Q: The target is a DUF1033 family protein from Abyssicoccus albus.

Target sequence: MGYQICIIKSDFEGWFLFDDWKDYIIHSTEVISDMDRFIDIYQSLYTQYSKCRNQIKIGEYDILSMSNPKEVTYCESCEEDLQIYYSFIILKDNDVCNSPVNLSGII

Starting antibody Fv, VH and VL: VH: EVQLVESGGGLVQPGGSLRLSCAASGYTYKNVFDHWVRQAPGKGLEWVGYNNPFVRDENYNEKFKGRFTISSDKSKNTAYLQMNSLRAEDTAVYYCSRIIFYLGLEYWGQGTLVTVSS VL: DIQMTQSPSSLSASVGDRVTITCRASQAVYEFLAWYQQKPGKAPKLLIYSASSLHTGVPSRFSGSGSGTDFTLTISSLQPEDFATYYCQEYFIRTFTFGQGTKVEIK

Backbone model:
Amino acid sequence: MGYQICIIKSDFEGWFLFDDWKDYIIHSTEVISDMDRFIDIYQSLYTQYSKCRNQIKIGEYDILSMSNPKEVTYCESCEEDLQIYYSFIILKDNDVCNSPVNLSGII
Amino acid sequence: EVQLVESGGGLVQPGGSLRLSCAASGYTYKNVFDHWVRQAPGKGLEWVGYNNPFVRDENYNEKFKGRFTISSDKSKNTAYLQMNSLRAEDTAVYYCSRIIFYLGLEYWGQGTLVTVSS
Amino acid sequence: DIQMTQSPSSLSASVGDRVTITCRASQAVYEFLAWYQQKPGKAPKLLIYSASSLHTGVPSRFSGSGSGTDFTLTISSLQPEDFATYYCQEYFIRTFTFGQGTKVEIK
Repeated sequence: MGYQICIIKSDFEGWFLFDDWKDYIIHSTEVISDMDRFIDIYQSLYTQYSKCRNQIKIGEYDILSMSNPKEVTYCESCEEDLQIYYSFIILKDNDVCNSPVNLSGII
Repeated sequence: EVQLVESGGGLVQPGGSLRLSCAASGYTYKNVFDHWVRQAPGKGLEWVGYNNPFVRDENYNEKFKGRFTISSDKSKNTAYLQMNSLRAEDTAVYYCSRIIFYLGLEYWGQGTLVTVSS
Repeated sequence: DIQMTQSPSSLSASVGDRVTITCRASQAVYEFLAWYQQKPGKAPKLLIYSASSLHTGVPSRFSGSGSGTDFTLTISSLQPEDFATYYCQEYFIRTFTFGQGTKVEIK
């Protein structure tokens, strides 16, 4: 059918999929049914978000997580800085799923 | 339903400052993008910027960086536009708008007029 | 920064006419494009998001098409309440640039 790409900004890598992870969405596509378009959009989003973030990992569900060591947010209750992550999460029918395409050739 | 009401517009002299407010009511959402959009008399719409305090993300039209700042008070469900070093060309109706479901600028206030004149 | 150019700047039409307005982005914005209607003295109203999806309550005579850089808003049979100014707007990544607007006037 089709897939959506969600981007979250948080102090955790997206593959942890905490119960409230959807609260951290900063961008989301509509359903993408054409896989050539999926590849183009994913790659364009990746290119833009990875410009300033050189720590890049892929985890469970093909979730991509990117960070820059200098991008932190102060946590008052922790009394320390926490690392900021940008993660790409792929949905099918509102459920987290693995990528429909091989991401290694796109990244 | 979500309703947005701007306030704080008025007459201000060049070089002055003004803070606009956007009070939201209806359902409350944690992760929202509060935008400001302006429209000079007889002109088109111009995006000013946004702030989302939940994910600590903000961005501005380059034209306004350094002079305009968008902030939010989560406890009052209210967004603010702080405008400094105002010029005559900043005369416009200022709208607040909110994104909740990533469907473009979904909700709009009625606008508040700012006039920058001696 | 992305620039959005609408055409025409204004047009005159009669009730029942098919009206077409175009919008061009200076770089690809894929389907992250919205259309707004604004009547004098009123706030804009969202008509179309994701290039072609009708917002809730928008009459089916409105349709959007296009992808990438070239987009079209069509009103299949113009009604008296459709005389207004129309704006396109990109929302690709963290910017929300409007086109200059197209005024639709009664002939």

A: All structures and binding effects here are computed estimates, untested by experiment.

Q: With each chain numbered sequentially, VH N31 rests on target D23 and hydrogen-bonds to the target backbone at D23 and I25. What does N31->T do to affinity?

A: It raises predicted affinity, making this design the current lead. Threonine keeps the D23 contacts but loses the I25 bond, while VH K30 gains packing on target D23 and a salt bridge to target D20. The compact threonine may help its neighbor settle.

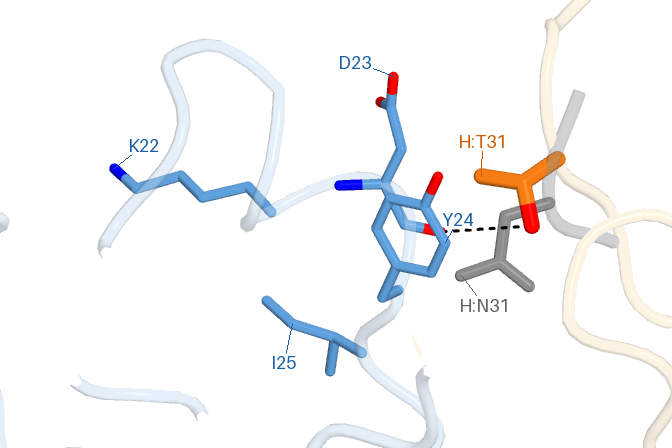
VH N31->T, with the old side chain gray, the new one orange, and target K22, D23, Y24 and I25 blue. These views use one predicted model apiece and draw its polar contacts as dashes; the text goes by what most predictions agree on, which may be fewer bonds.

Q: VL F92 hydrogen-bonds through its backbone to target H27. How would binding shift with F92->R?

A: It would likely weaken sharply, so the lead stands. Arginine keeps that bond, adds others to the target backbone at I25 and I26, and leans on I26, but the antibody sits differently. These contacts apparently cannot make up for leaving the earlier arrangement.

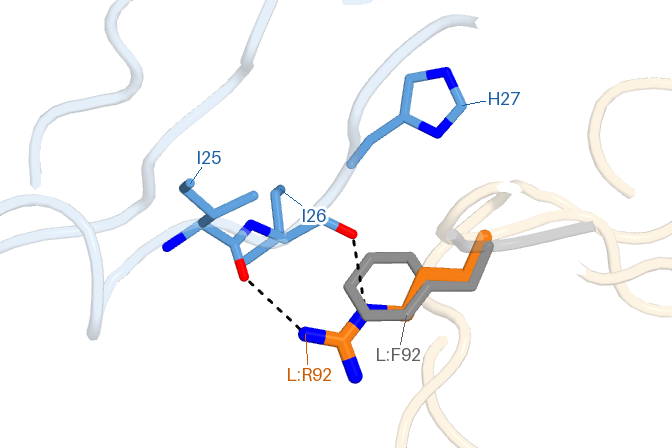
VL F92->R near target I25, I26 and H27, with the old binder overlaid on the new pose.

Q: VH R56 hydrogen-bonds to target T73, to the backbone of target Y74 and, through its own backbone, to target K9. Would R56->N disrupt binding?

A: No, modeled binding looks undisturbed, and the lead keeps arginine. Only the K9 bond survives, suggesting that the long side chain's bonds add little.

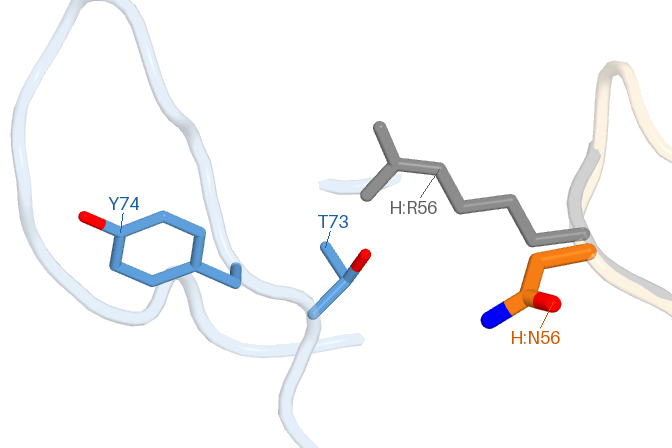
VH R56->N beside target T73 and Y74.

Q: VH F33 lies against target I26, and VL F92 has its backbone bond to target H27. Sort VH F33->L plus VL F92->V: stronger binder, weaker binder or no change?

A: A much weaker binder by prediction, so neither swap stays. No reliable binding arrangement emerges. Removing two aromatic rings may leave the interface poorly filled, but neither swap can be blamed alone.

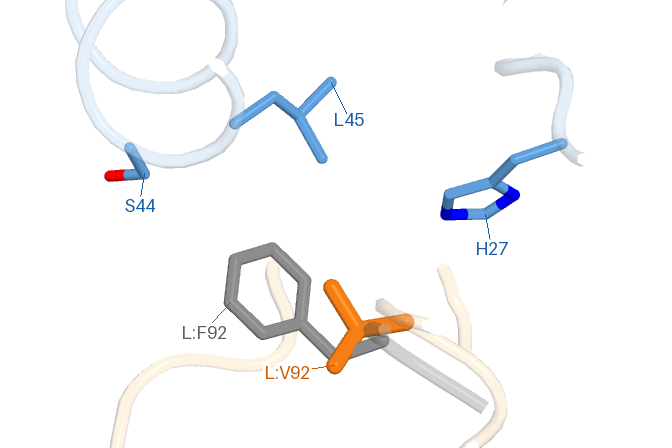
VL F92->V overlaid on the lead's pose, with target H27, S44 and L45.

Q: VL Y91 only grazes target H27. Does the Y91->I variant lose affinity?

A: Yes, predicted affinity falls steeply, and tyrosine stays. The complex becomes uncertain, which so faint a contact does not explain. The ring may instead support the antibody's own loops.

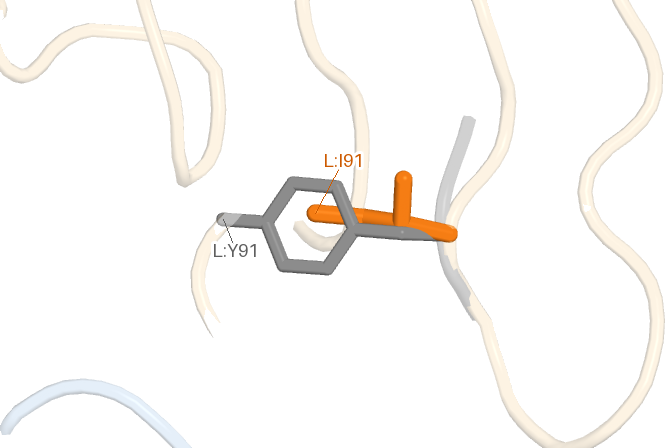
A close-up of VL Y91->I.

Q: VL I93 nestles against target L45, Q48 and Y49. What does I93->V do to affinity?

A: It raises computed affinity, and valine joins the lead. It still meets target Q48 and Y49 but no longer L45. One carbon fewer may ease the fit while keeping the surface nonpolar.

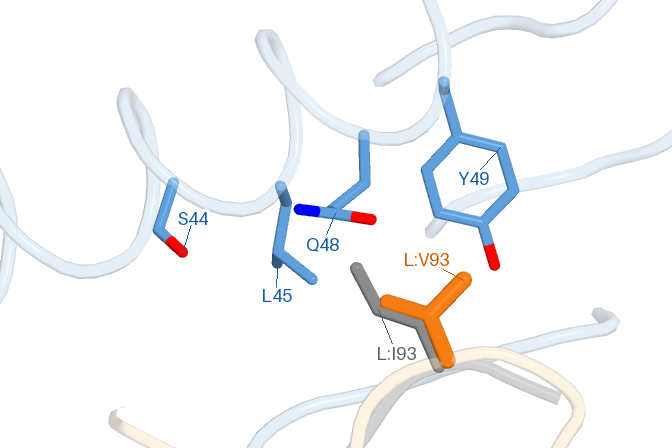
VL I93->V among target S44, L45, Q48 and Y49.

Q: VH V55 touches target Y24 and I26. How would binding shift with V55->I?

A: It is expected to stay about the same, so valine remains. Isoleucine keeps both contacts and reaches target K9, but VL R94 now sits near that like charge, and VH K30 loses its bridge to target D20. Gains and costs may cancel.

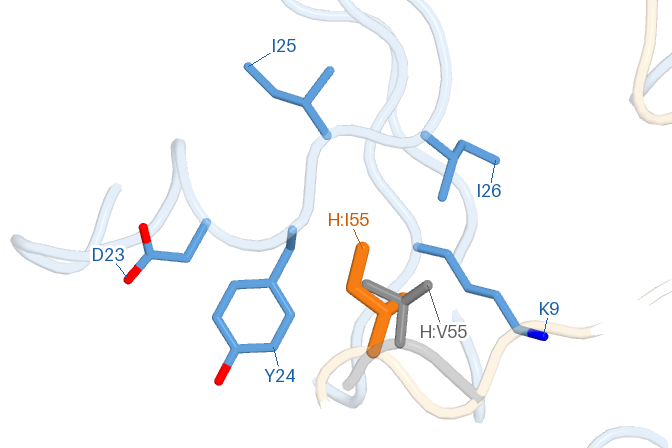
VH V55->I with target K9, Y24 and I26.

Q: VH I99, in CDR-H3, has no consistent contact with the target. Would I99->Q disrupt binding?

A: No, it enhances modeled binding and is carried forward. Glutamine makes no lasting contact either, while VH Y102 loses its packing on target I26, and VL F32 on target I41. The contacts do not explain the gain; an effect on loop shape is possible.

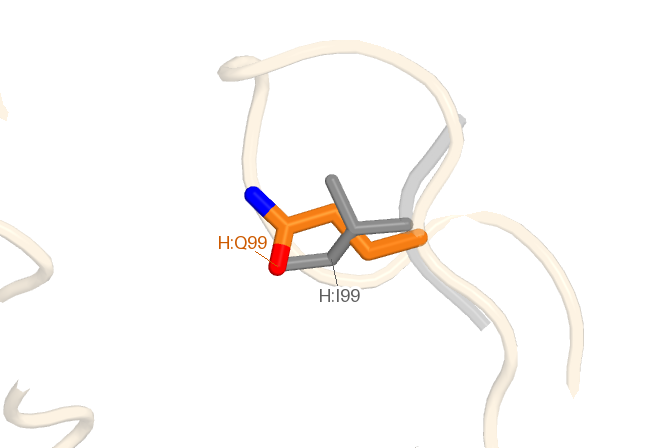
A close-up of VH I99->Q.

Q: VL S53 has no stable target contact, while VL F92 now rests on target L45 and Q48 besides its backbone bond to H27. Is VL S53->K plus F92->Y stronger, weaker or unchanged?

A: Stronger by prediction, and both swaps enter the current lead. Lysine lies against target E30. Tyrosine keeps the H27 and Q48 contacts, loses L45 and hydrogen-bonds to target S44, while VL F32 regains target I41. Both the positive charge near a glutamate and the added hydroxyl could help, but their shares cannot be separated.

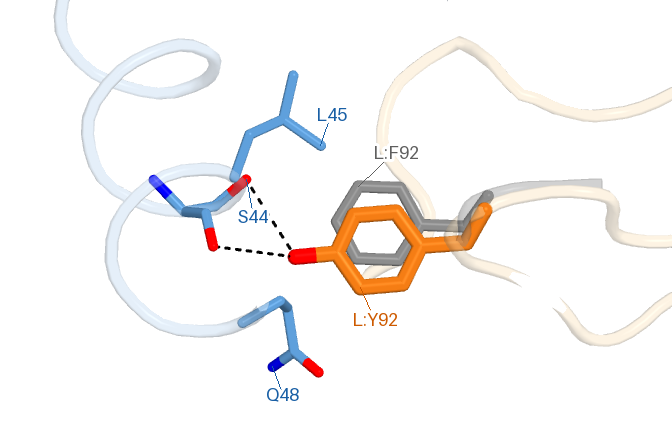
VL F92->Y beside target S44, L45 and Q48.

Q: VH K30 forms a salt bridge with target D23. Does the K30->I variant lose affinity?

A: Yes, a large loss is predicted, so lysine stays. The antibody has no dependable placement. Isoleucine cannot pair with aspartate, which suggests that this charge pair is an anchor.

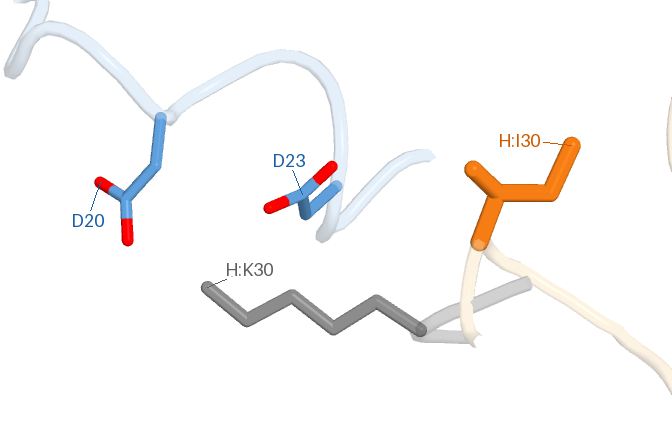
VH K30->I overlaid on the lead's pose, with target D20 and D23.

Q: VL Y91 still just brushes target H27. What does Y91->K do to affinity?

A: It greatly reduces predicted affinity, and the swap is dropped. No convincing complex forms. With both a nonpolar and a charged replacement faring badly, the tyrosine probably has a structural role.

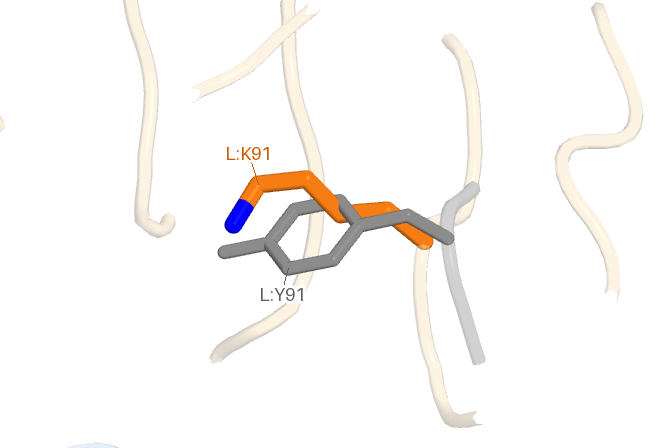
A close-up of VL Y91->K.

Q: VL F32 presses against target H27, T29 and I41. How would binding shift with F32->H?

A: It is expected to weaken greatly, leaving the lead unchanged. The binding geometry becomes uncertain. A smaller, more polar ring probably suits the patch around I41 poorly.

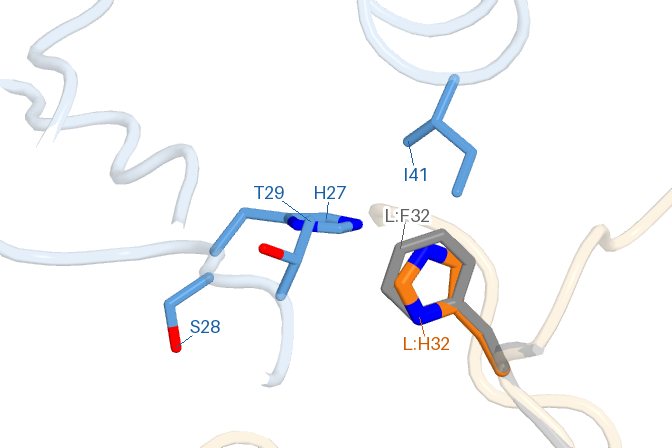
VL F32->H overlaid on the lead's pose, with target H27, S28, T29 and I41.

Q: VL S50 makes only glancing contact with target E30. Would S50->N disrupt binding?

A: No, computed binding looks about the same, and serine stays. Asparagine lies more fully against E30, so a somewhat larger polar group seems to fit without adding much.

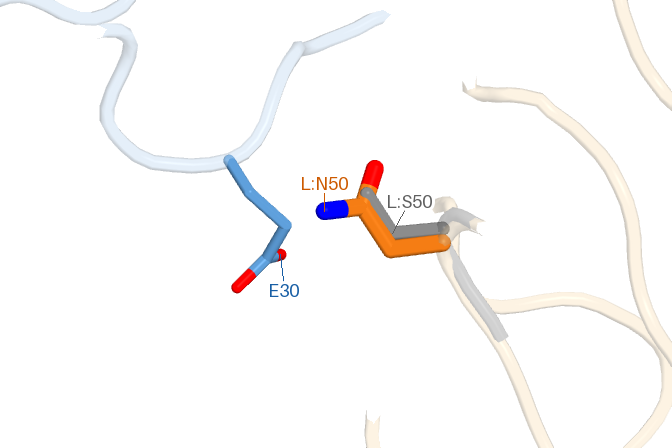
VL S50->N beside target E30.

Q: Returning to VL F32, against target H27, T29 and I41, where does F32->Y fall: stronger, weaker or unchanged?

A: Far weaker in the prediction, so phenylalanine remains. There is no trustworthy arrangement to inspect. Tyrosine adds only a hydroxyl, which may crowd the site or become buried without a partner. Together with histidine, this points to a need for a nonpolar ring.

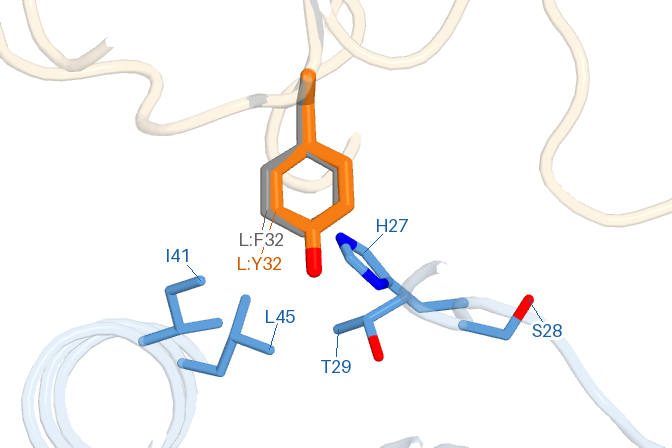
VL F32->Y overlaid on the lead's pose, with target H27, T29, I41 and L45.

Q: VL S50 still skims target E30. Does the S50->I variant lose affinity?

A: Yes, much of the predicted affinity is lost, and the lead holds. Isoleucine finds no lasting contact and the antibody shifts. VH Y102 loses a hydrogen bond to target H27, VL Y30 leaves target D40, and VL F32 leaves target I41. Since asparagine is tolerated, the trouble may be a branched, greasy group beside an acidic surface.

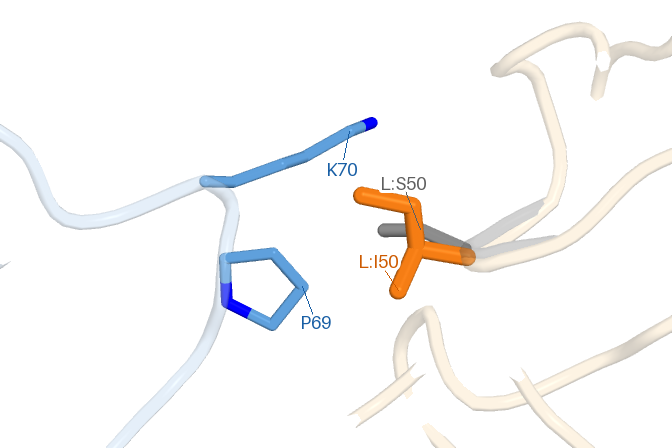
VL S50->I near target P69 and K70, with the old binder overlaid on the new pose.

Q: VL V93 sits against target Q48 and Y49. What does V93->T do to affinity?

A: It sharply reduces modeled affinity, so valine stays. The antibody cannot be placed reliably. Threonine has nearly valine's shape with a hydroxyl replacing a methyl, so polarity is the likely problem.

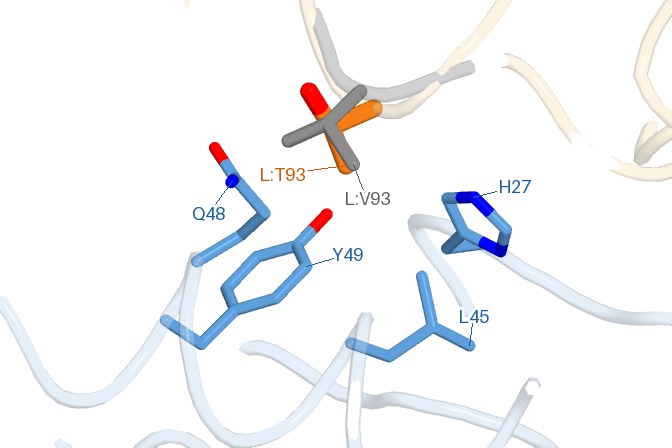
VL V93->T overlaid on the lead's pose, with target H27, L45, Q48 and Y49.

Q: Which design is best overall?

A: The one carrying VH N31->T and I99->Q with VL S53->K, F92->Y and I93->V. It is predicted to bind far better than the start, with a confidently modeled interface.

Final sequence: VH: EVQLVESGGGLVQPGGSLRLSCAASGYTYKTVFDHWVRQAPGKGLEWVGYNNPFVRDENYNEKFKGRFTISSDKSKNTAYLQMNSLRAEDTAVYYCSRQIFYLGLEYWGQGTLVTVSS VL: DIQMTQSPSSLSASVGDRVTITCRASQAVYEFLAWYQQKPGKAPKLLIYSASKLHTGVPSRFSGSGSGTDFTLTISSLQPEDFATYYCQEYYVRTFTFGQGTKVEIK

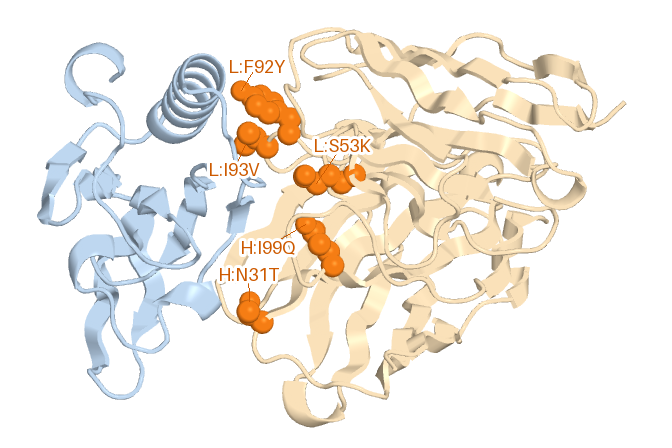
The whole final complex, with the target pale blue, the binder pale orange and side chains that differ from the start as orange spheres.

Q: What does this target want from a binder?

A: The predictions favor closely fitted nonpolar groups where VL meets the target's strand and helix: phenylalanine at VL 32 against target H27, T29 and I41, and valine at VL 93 against target Q48 and Y49. They also favor a positive charge at VH 30 for target D23, threonine beside it at VH 31, and an aromatic ring at VL 92. Tyrosine there, bonding to target S44, is favored jointly with lysine at VL 53 by target E30. VL Y91 and VH Q99 are preferred despite little direct contact.

The modeled interface also uses VH F33, F54 and V55 across target D23, Y24 and I26, VH Y102 at target H27, VL Y30 along the helix, and a salt bridge from VL E31 to target R37, though most of these are never varied alone. VH 55 tolerates isoleucine, and VH 56 and VL 50 tolerate asparagine.

The predictions argue against adding polarity at VL 32 or 93, removing the charge at VH 30, replacing the ring at VL 91, and placing arginine at VL 92 or isoleucine at VL 50.